Substitutions in a minibinder against phasin

The target is a phasin protein from Alphaproteobacteria, possibly a single domain of it.

Target sequence: MALIEDLADQLAADTMTAMREMGDDQLYMQVSKVLGASSQTLQEAFLTSIRIRQAEVRARQFLEQTIAAARSGAAPPEAPRPAEDGH

Starting binder sequence: SPSEAEEIAAALQTAFPLLQMIIARRRARRARRRRGGGGGEEEEEAEAAEDILLLRILLRFLRRVLRYIFSQ

A model of the two together, with the target as the first chain:
């Protein structure tokens, strides 16, 4: 793993934690602008890590909602079609 | 890049602009307060709290860069 990618990932993790603590979902944009002024490579790696972490949050929320629906007897959310559904 | 020196230099180059961003945010907030009617007190307190978190992010980032340098 390249040093830049590792530093960017750790910076993204710290930024996500700060955004959660403050309820400010825009903080990463300010950090990203500063990175881009100095290192486009670091900026790109940072933003990639942010996107992955945001997607994980959304996926985890969907999973938790699905489990809660199953436990309470409510209808589950509609599942996406499987990749192998050429049937 | 194959050069760790270039990667370290790039990482160090970002520490100063991050600090400058925090300083600029504090200066702008002080200028608004001096004008005697800028944004609400709650917004200014939230911005100050964000500056503290940004400083924490900066210090952790710098510590990681320095740790890498001194662990070689």
């Amino acid at each position: 793993m390249a040093l830049i990618e590792d530093l960017a990932d750790q910076l993204a993790a710290d930024t996500m934690t700060a955004m959660r603590e403050m309820g400010d979902d825009q903080l990463y944009m300010q950090v990203s602008k500063v990175l881009g002024a100095s290192s486009q490579t670091l900026q790109e790696a940072f933003l990639t890590s942010i996107r992955i972490r945001q997607a994980e949050v959304r996926a985890r929320q969907f999973l938790e909602q699905t489990i809660a629906a199953a436990r309470s007897g409510a209808a589950p959310p509609e599942a996406p079609r499987p990749a192998e559904d050429g049937h | 890049s194959p050069s760790e020196a270039e990667e370290i230099a790039a990482a160090l180059q970002t520490a100063f602009p991050l600090l400058q961003m925090i300083i600029a945010r504090r200066r702008a907030r002080r200028a608004r307060r001096r004008r005697g009617g800028g944004g609400g007190e709650e917004e200014e307190e939230a911005e100050a709290a964000e500056d503290i978190l940004l400083l924490r992010i900066l210090l952790r980032f710098l510590r990681r860069v320095l740790r890498y340098i001194f662990s070689q």

All structures and binding changes described here are computed predictions, not experimental observations.

Trial 1 changes A to M at position 11, in the binder's first helix. The result is a large predicted loss against the starting design, which remains the incumbent, the best design so far. The binder's A11 only grazes the target's L7, and with methionine there the complex cannot be modelled reliably. A long side chain may not fit where the two chains come this close.

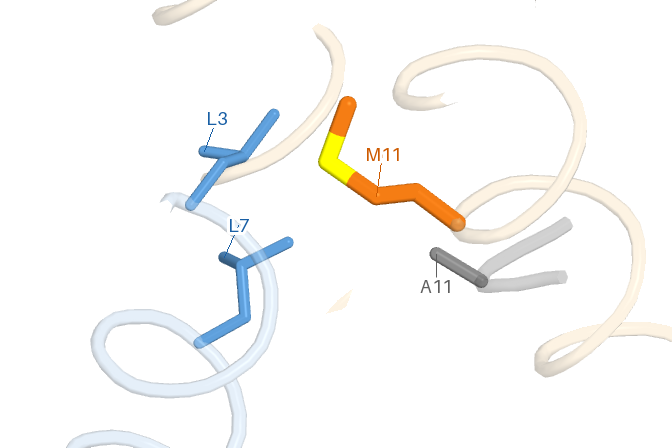
A to M at binder position 11 near the target's L3 and L7, with the old side chain gray, the new one orange and target residues blue. Here and below, any dashes link polar atoms that lie close in one sampled model; the text goes by what most predictions agree on, which may be fewer bonds.

Trial 2 combines A to F at position 10 with E to Y at position 50, in the second helix. The predicted loss is large, and neither is kept. In the incumbent, A10 brushes the target's S39, while E50 rests against the target's M22, close to the like-charged D24. The variant has no dependable binding arrangement. Either new ring could crowd the interface, but their effects cannot be separated.

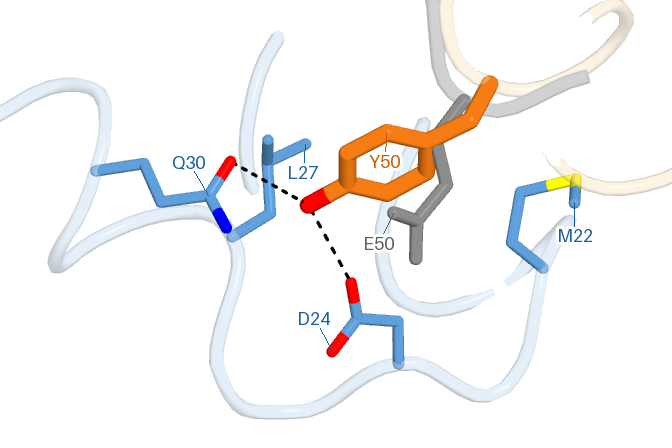
E to Y at binder position 50, with the target's M22, D24, L27 and Q30.

Trial 3, F to I at position 61, brings a large predicted loss and is dropped. The binder's F61 lies against the target's L11 and L42, and with isoleucine the binder's placement becomes uncertain. Both side chains are hydrophobic, so the likely difference is size and shape: a short, branched group cannot cover what a broad ring does.

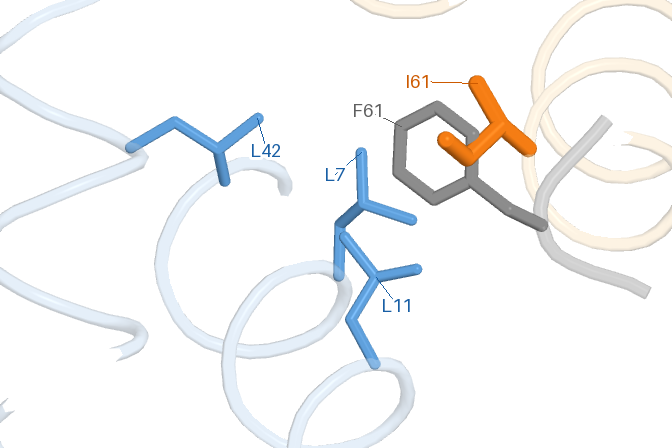
F to I at binder position 61, with the target's L7, L11 and L42.

Trial 4 makes two substitutions, E to A at position 7 and L to I at position 54. Predicted binding is essentially unchanged, and the incumbent stays. Alanine still meets the target's L3 and I4, and isoleucine still meets its L27. Elsewhere the contacts shuffle: the binder's Q13 gains a backbone hydrogen bond to the target's S38, for example, while the binder's T14 loses S38 and L42. The glutamate's charge seems dispensable, at least in this pairing.

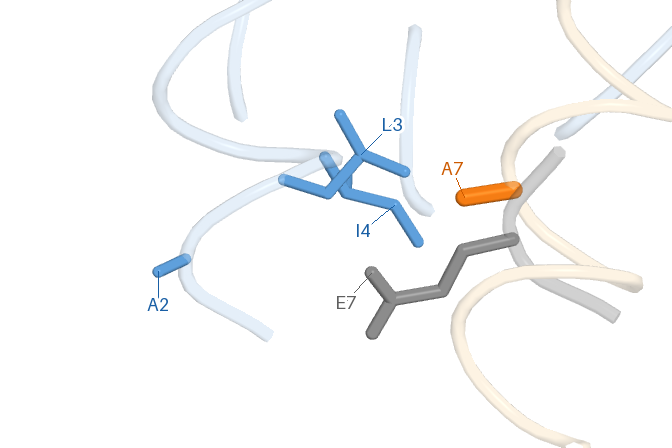
E to A at binder position 7, with the target's A2, L3 and I4.

Trial 5 pairs E to R at position 50 with R to Q at position 64. Together they give a predicted loss and are set aside. The binder's R64 lies along the target's Q10, hydrogen bonds to it and forms a salt bridge with the target's D14. Neutral glutamine cannot make that bridge, a plausible cost. However, the variant yields no trustworthy complex, and the arginine introduced near the target's M22 could also be responsible.

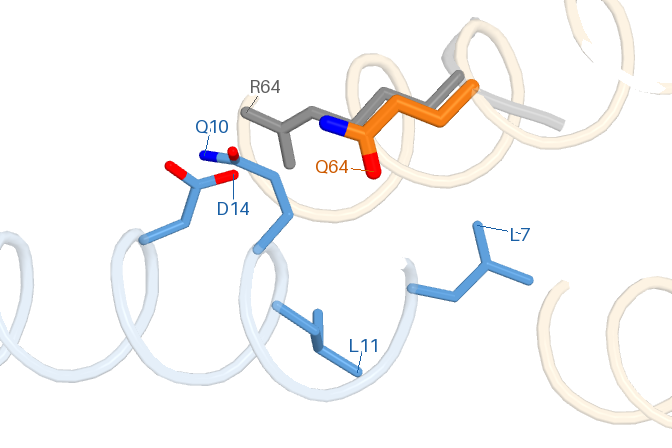
R to Q at binder position 64, with the target's L7, Q10, L11 and D14.

In trial 6, V to R at position 65 leads to a large predicted loss, so valine stays. The binder's V65 makes a compact hydrophobic contact with the target's L7, whereas the arginine variant cannot be placed with any certainty. Forcing a long, charged side chain against a leucine probably costs both fit and hydration.

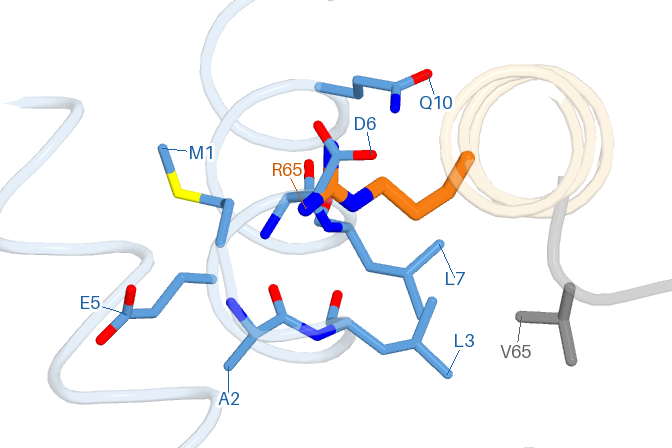
V to R at binder position 65, with the variant laid onto the earlier design's pose beside target residues including L3, D6, L7 and Q10.

Trial 7 substitutes L to E at position 53, for a predicted loss that leaves the incumbent in place. Glutamate keeps the leucine's contacts with the target's A18 and M22, but brings a negative charge close to the target's E21. The binder's R56 also loses its salt bridge to E21, and its A49 loses touch with M22. Repulsion between the glutamates is the likely cause.

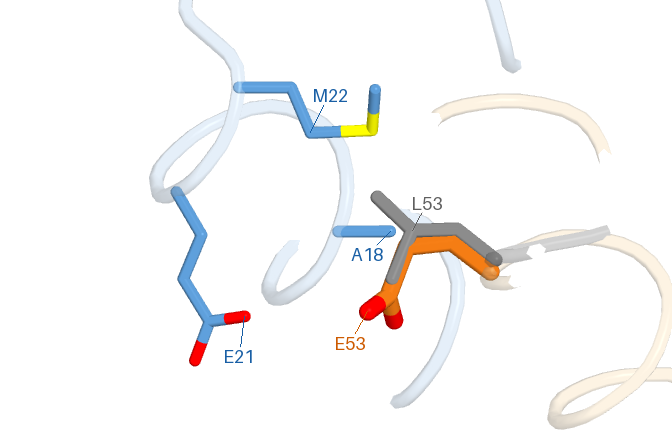
L to E at binder position 53, with the target's A18, E21 and M22.

Trial 8 changes E to N at position 50. This is a predicted gain, and the variant becomes the incumbent. Asparagine holds on to the target's M22 without putting a negative charge beside the target's D24, and relief of that repulsion probably explains the benefit. The binder's L53 also picks up the target's E21, while contacts from binder E7 to target L3, T14 to L42 and A49 to M22 fall away.

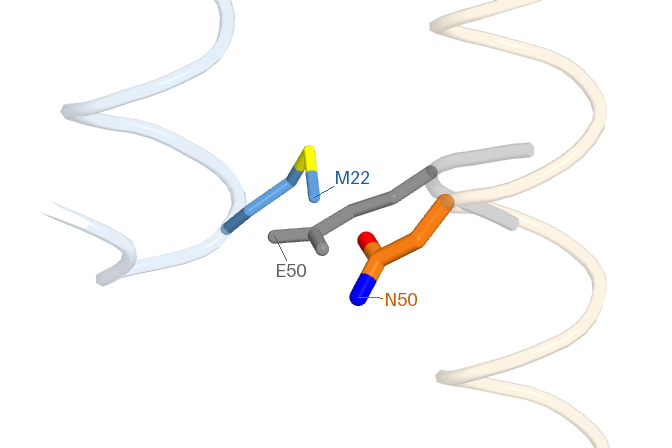
E to N at binder position 50 beside the target's M22, with the old binder laid onto the new pose.

Trial 9, Y to H at position 68, makes no appreciable difference to predicted binding and is not adopted. In the incumbent, Y68 reaches the target's L3 and L7, while the smaller histidine reaches only L3. The binder's F61 also loses the target's L42. This end of the second helix appears to tolerate a smaller, more polar ring.

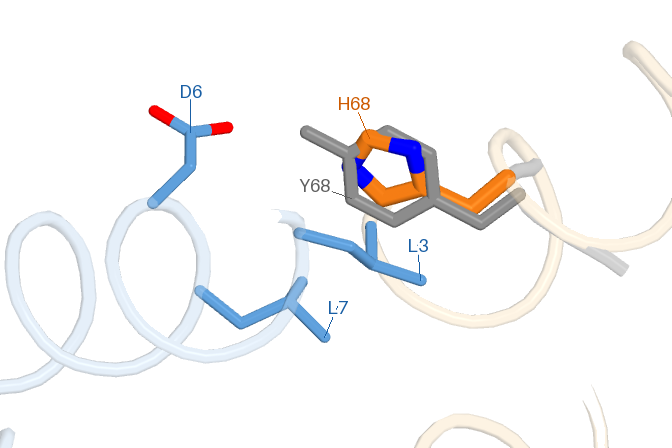
Y to H at binder position 68, with the target's L3, D6 and L7.

Trial 10 makes the substitution L to G at position 18. A large predicted loss follows, and leucine is retained. The binder's L18 sits firmly against the target's V34, which glycine hardly reaches. Contacts from binder M21 to target Q30, N50 to M22 and L53 to E21 also disappear, and new ones earlier in the first helix do not compensate. Glycine probably both leaves a hydrophobic gap and loosens the helix.

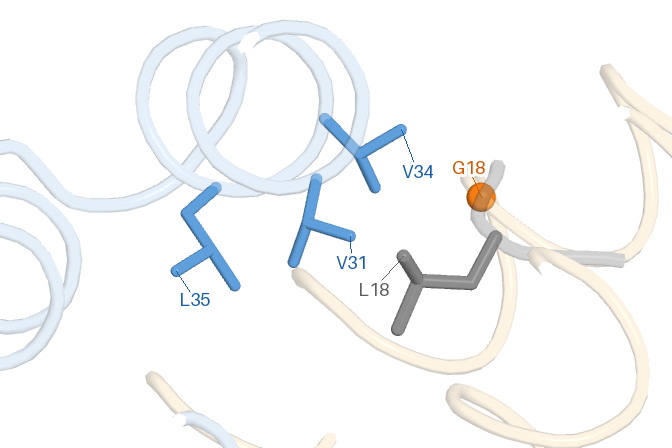
L to G at binder position 18, with the target's V31, V34 and L35.

Trial 11 joins P to N at position 17 with I to V at position 57. The pair produces a predicted gain, and both are carried forward. Proline only skims the target's V34, while asparagine lightly touches A37 and S38 as well. Valine, like isoleucine, rests against the target's D14.

The binder's Q13 now meets the target's S38, and the binder's T14 hydrogen bonds to S38 and regains L42, although contacts from binder I8 to target L3 and F61 to L42 are lost. Removing a mid-helix proline restores a backbone hydrogen bond donor and may seat the first helix better, but neither substitution is tested alone.

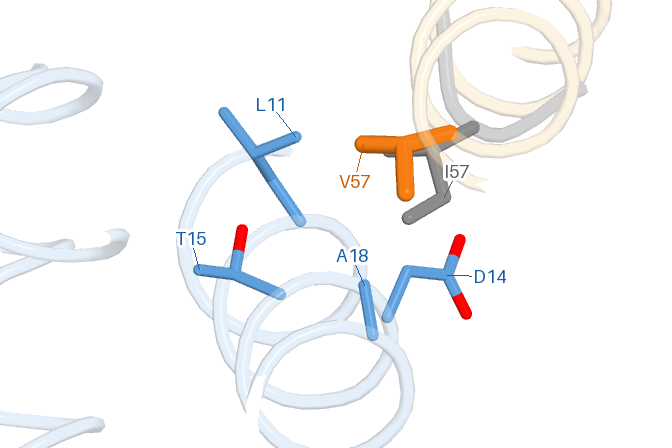
I to V at binder position 57, with the target's L11, D14, T15 and A18.

With trial 12, L to I at position 53, comes a predicted gain and a new incumbent. Leucine at this stage contacts the target's E21 and M22, and isoleucine keeps both while adding A18. Since size and hydrophobicity are alike, the benefit probably comes from branching nearer the backbone, which fits this patch more snugly.

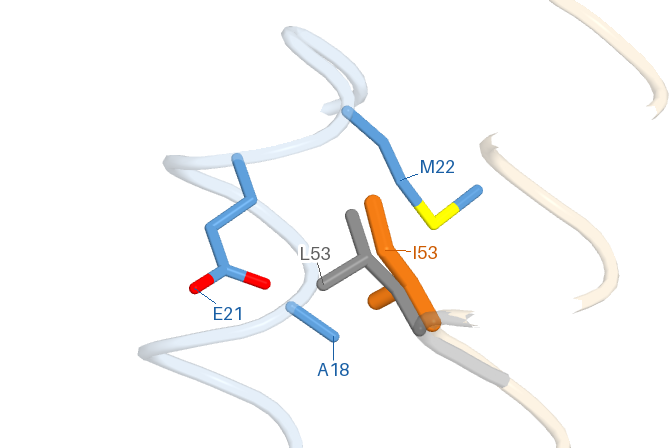
L to I at binder position 53, with the target's A18, E21 and M22.

Trial 13 changes F to W at position 61. Predicted binding stays level, so phenylalanine remains. Tryptophan preserves the incumbent's contacts with the target's L7 and L11 and extends to L42, but the binder's T14 loses L42 in exchange. Set beside the isoleucine of trial 3, this suggests that the site needs a large aromatic group and that phenylalanine is large enough.

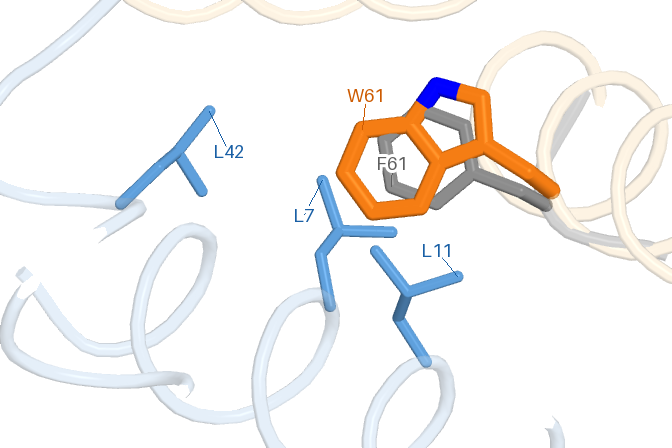
F to W at binder position 61, with the target's L7, L11 and L42.

Trial 14 applies Y to H at position 68 to the present incumbent. There is no clear predicted gain or loss, and tyrosine stays. Both rings contact only the target's L3 here. As in trial 9, the particular ring seems to matter little.

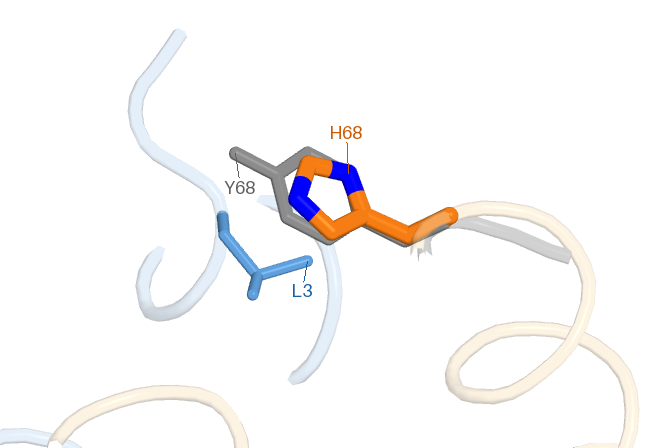
Y to H at binder position 68, with the target's L3.

Trial 15 couples M to F at position 21 with R to D at position 67. The predicted effect is neutral, and neither is carried forward. Phenylalanine retains the methionine's contacts with the target's Q30 and V34 and adds L27, while the binder's R25 loses its hydrogen bond to Q30. These changes may offset each other. Position 67 has no persistent contact with the target in either form.

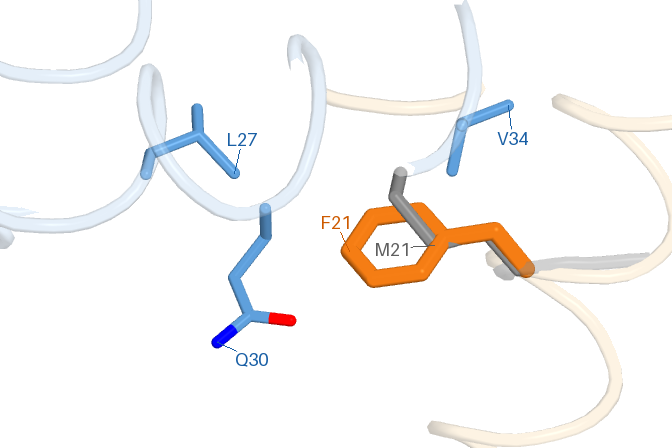
M to F at binder position 21, with the target's L27, Q30 and V34.

In trial 16, L to D at position 59 leaves predicted binding much as it was, and the incumbent stands. Neither side chain engages the target consistently, which probably explains why such a sharp change in chemistry is tolerated.

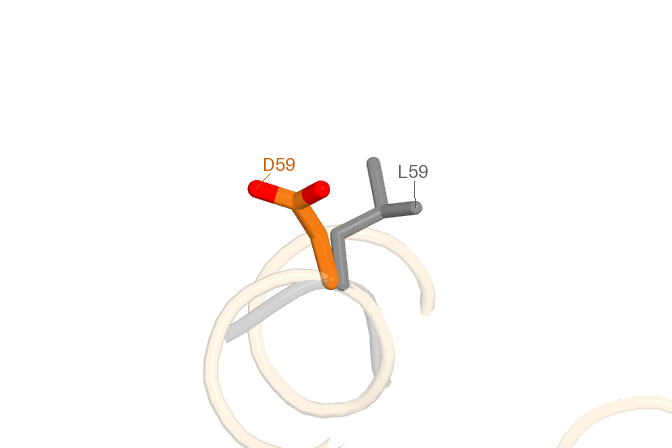
L to D at binder position 59, with no target residue near enough to be drawn.

Trial 17 combines R to A at position 25 with L to E at position 54. The outcome is a predicted loss, and both are discarded. Alanine gives up the arginine's hydrogen bond to the target's Q30. Glutamate keeps the leucine's contact with the target's M22 but loses L27, and a new contact from the binder's L18 to the target's V31 does not make up the deficit. Trial 15 loses the same hydrogen bond without a net cost, which points tentatively to position 54, though neither substitution is isolated.

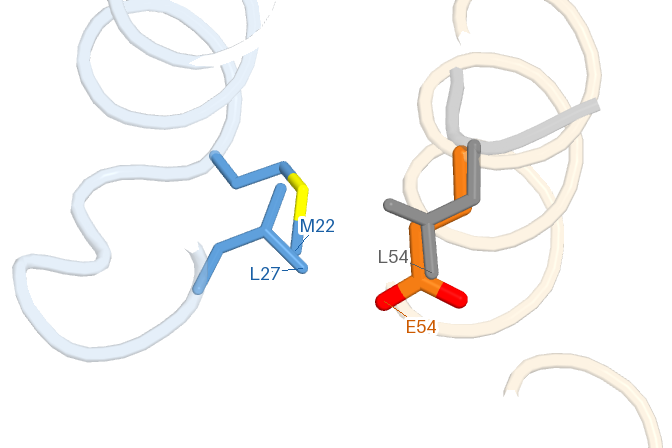
L to E at binder position 54, with the target's M22 and L27.

Trial 18, A to S at position 10, is neutral for predicted binding and is not kept. Both small side chains make only glancing contact with the target's S38 and S39, and the added hydroxyl finds no evident hydrogen bond partner.

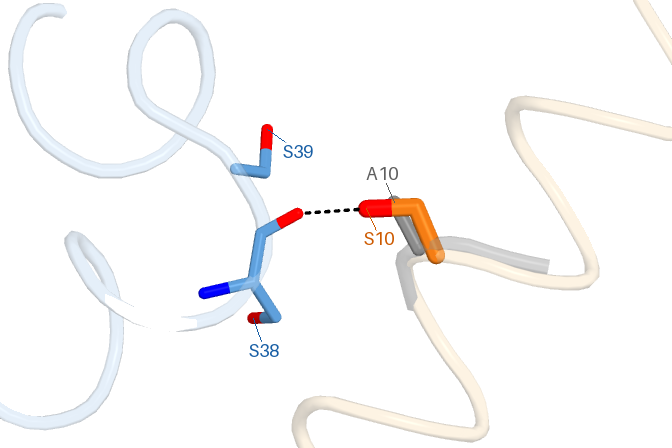
A to S at binder position 10, with the target's S38 and S39.

Trial 19 changes I to R at position 53. Predicted binding holds about even, and isoleucine remains. Arginine gives up the target's A18 and M22 but stays against E21 and forms a salt bridge with it, while the binder's M21 gains the target's V31. Charge attraction appears to replace the lost hydrophobic contact, consistent with the penalty for glutamate in trial 7.

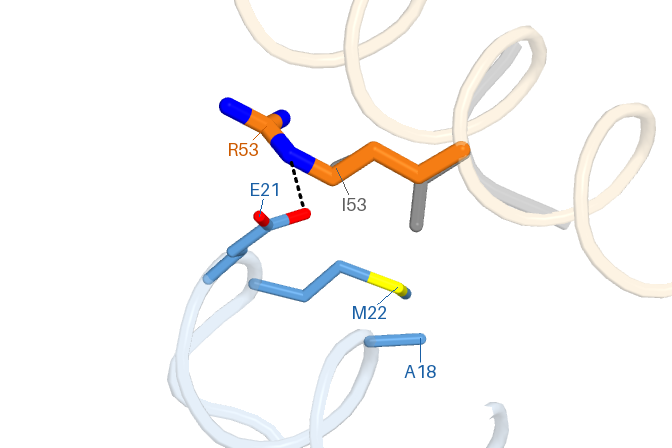
I to R at binder position 53, with the target's A18, E21 and M22.

The best design overall is the incumbent from trial 12. It carries P to N at position 17, E to N at position 50, L to I at position 53 and I to V at position 57. Together these give a large predicted gain over the start, with a confidently modelled interface.

Final binder sequence: SPSEAEEIAAALQTAFNLLQMIIARRRARRARRRRGGGGGEEEEEAEAANDIILLRVLLRFLRRVLRYIFSQ

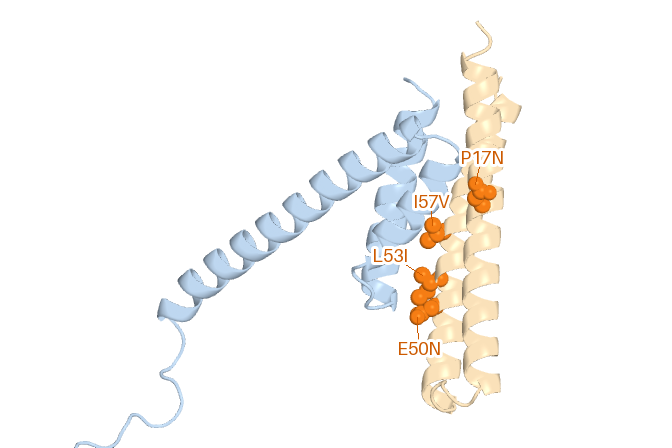
The whole final complex, with the target pale blue, the binder pale orange and the side chains that differ from the start shown as orange spheres.

The predictions favor a binder that covers the target's hydrophobic helical surface and respects the acidic residues along it. The clearest needs are a large aromatic at binder position 61 against the target's L7 and L11, a compact hydrophobic residue at 65 against L7, and a substantial one at 18 against V34. Binder position 11 does better with alanine than methionine. Position 53 favors isoleucine against the target's A18, E21 and M22, or arginine paired with E21, and position 50 favors neutral asparagine beside M22.

Other preferences rest on paired substitutions or modelled contacts alone. These are leucine or isoleucine at binder position 54 against the target's L27, asparagine at 17 together with valine at 57, threonine at 14 bonding to the target's S38, and arginines at 60 and 64 bridging to the target's D14. Binder positions 59, 67 and 68 tolerate the changes tried. The predictions argue against negative charge near the target's E21 or D24, arginine at binder position 65, and stripping bulk from positions 18 and 61.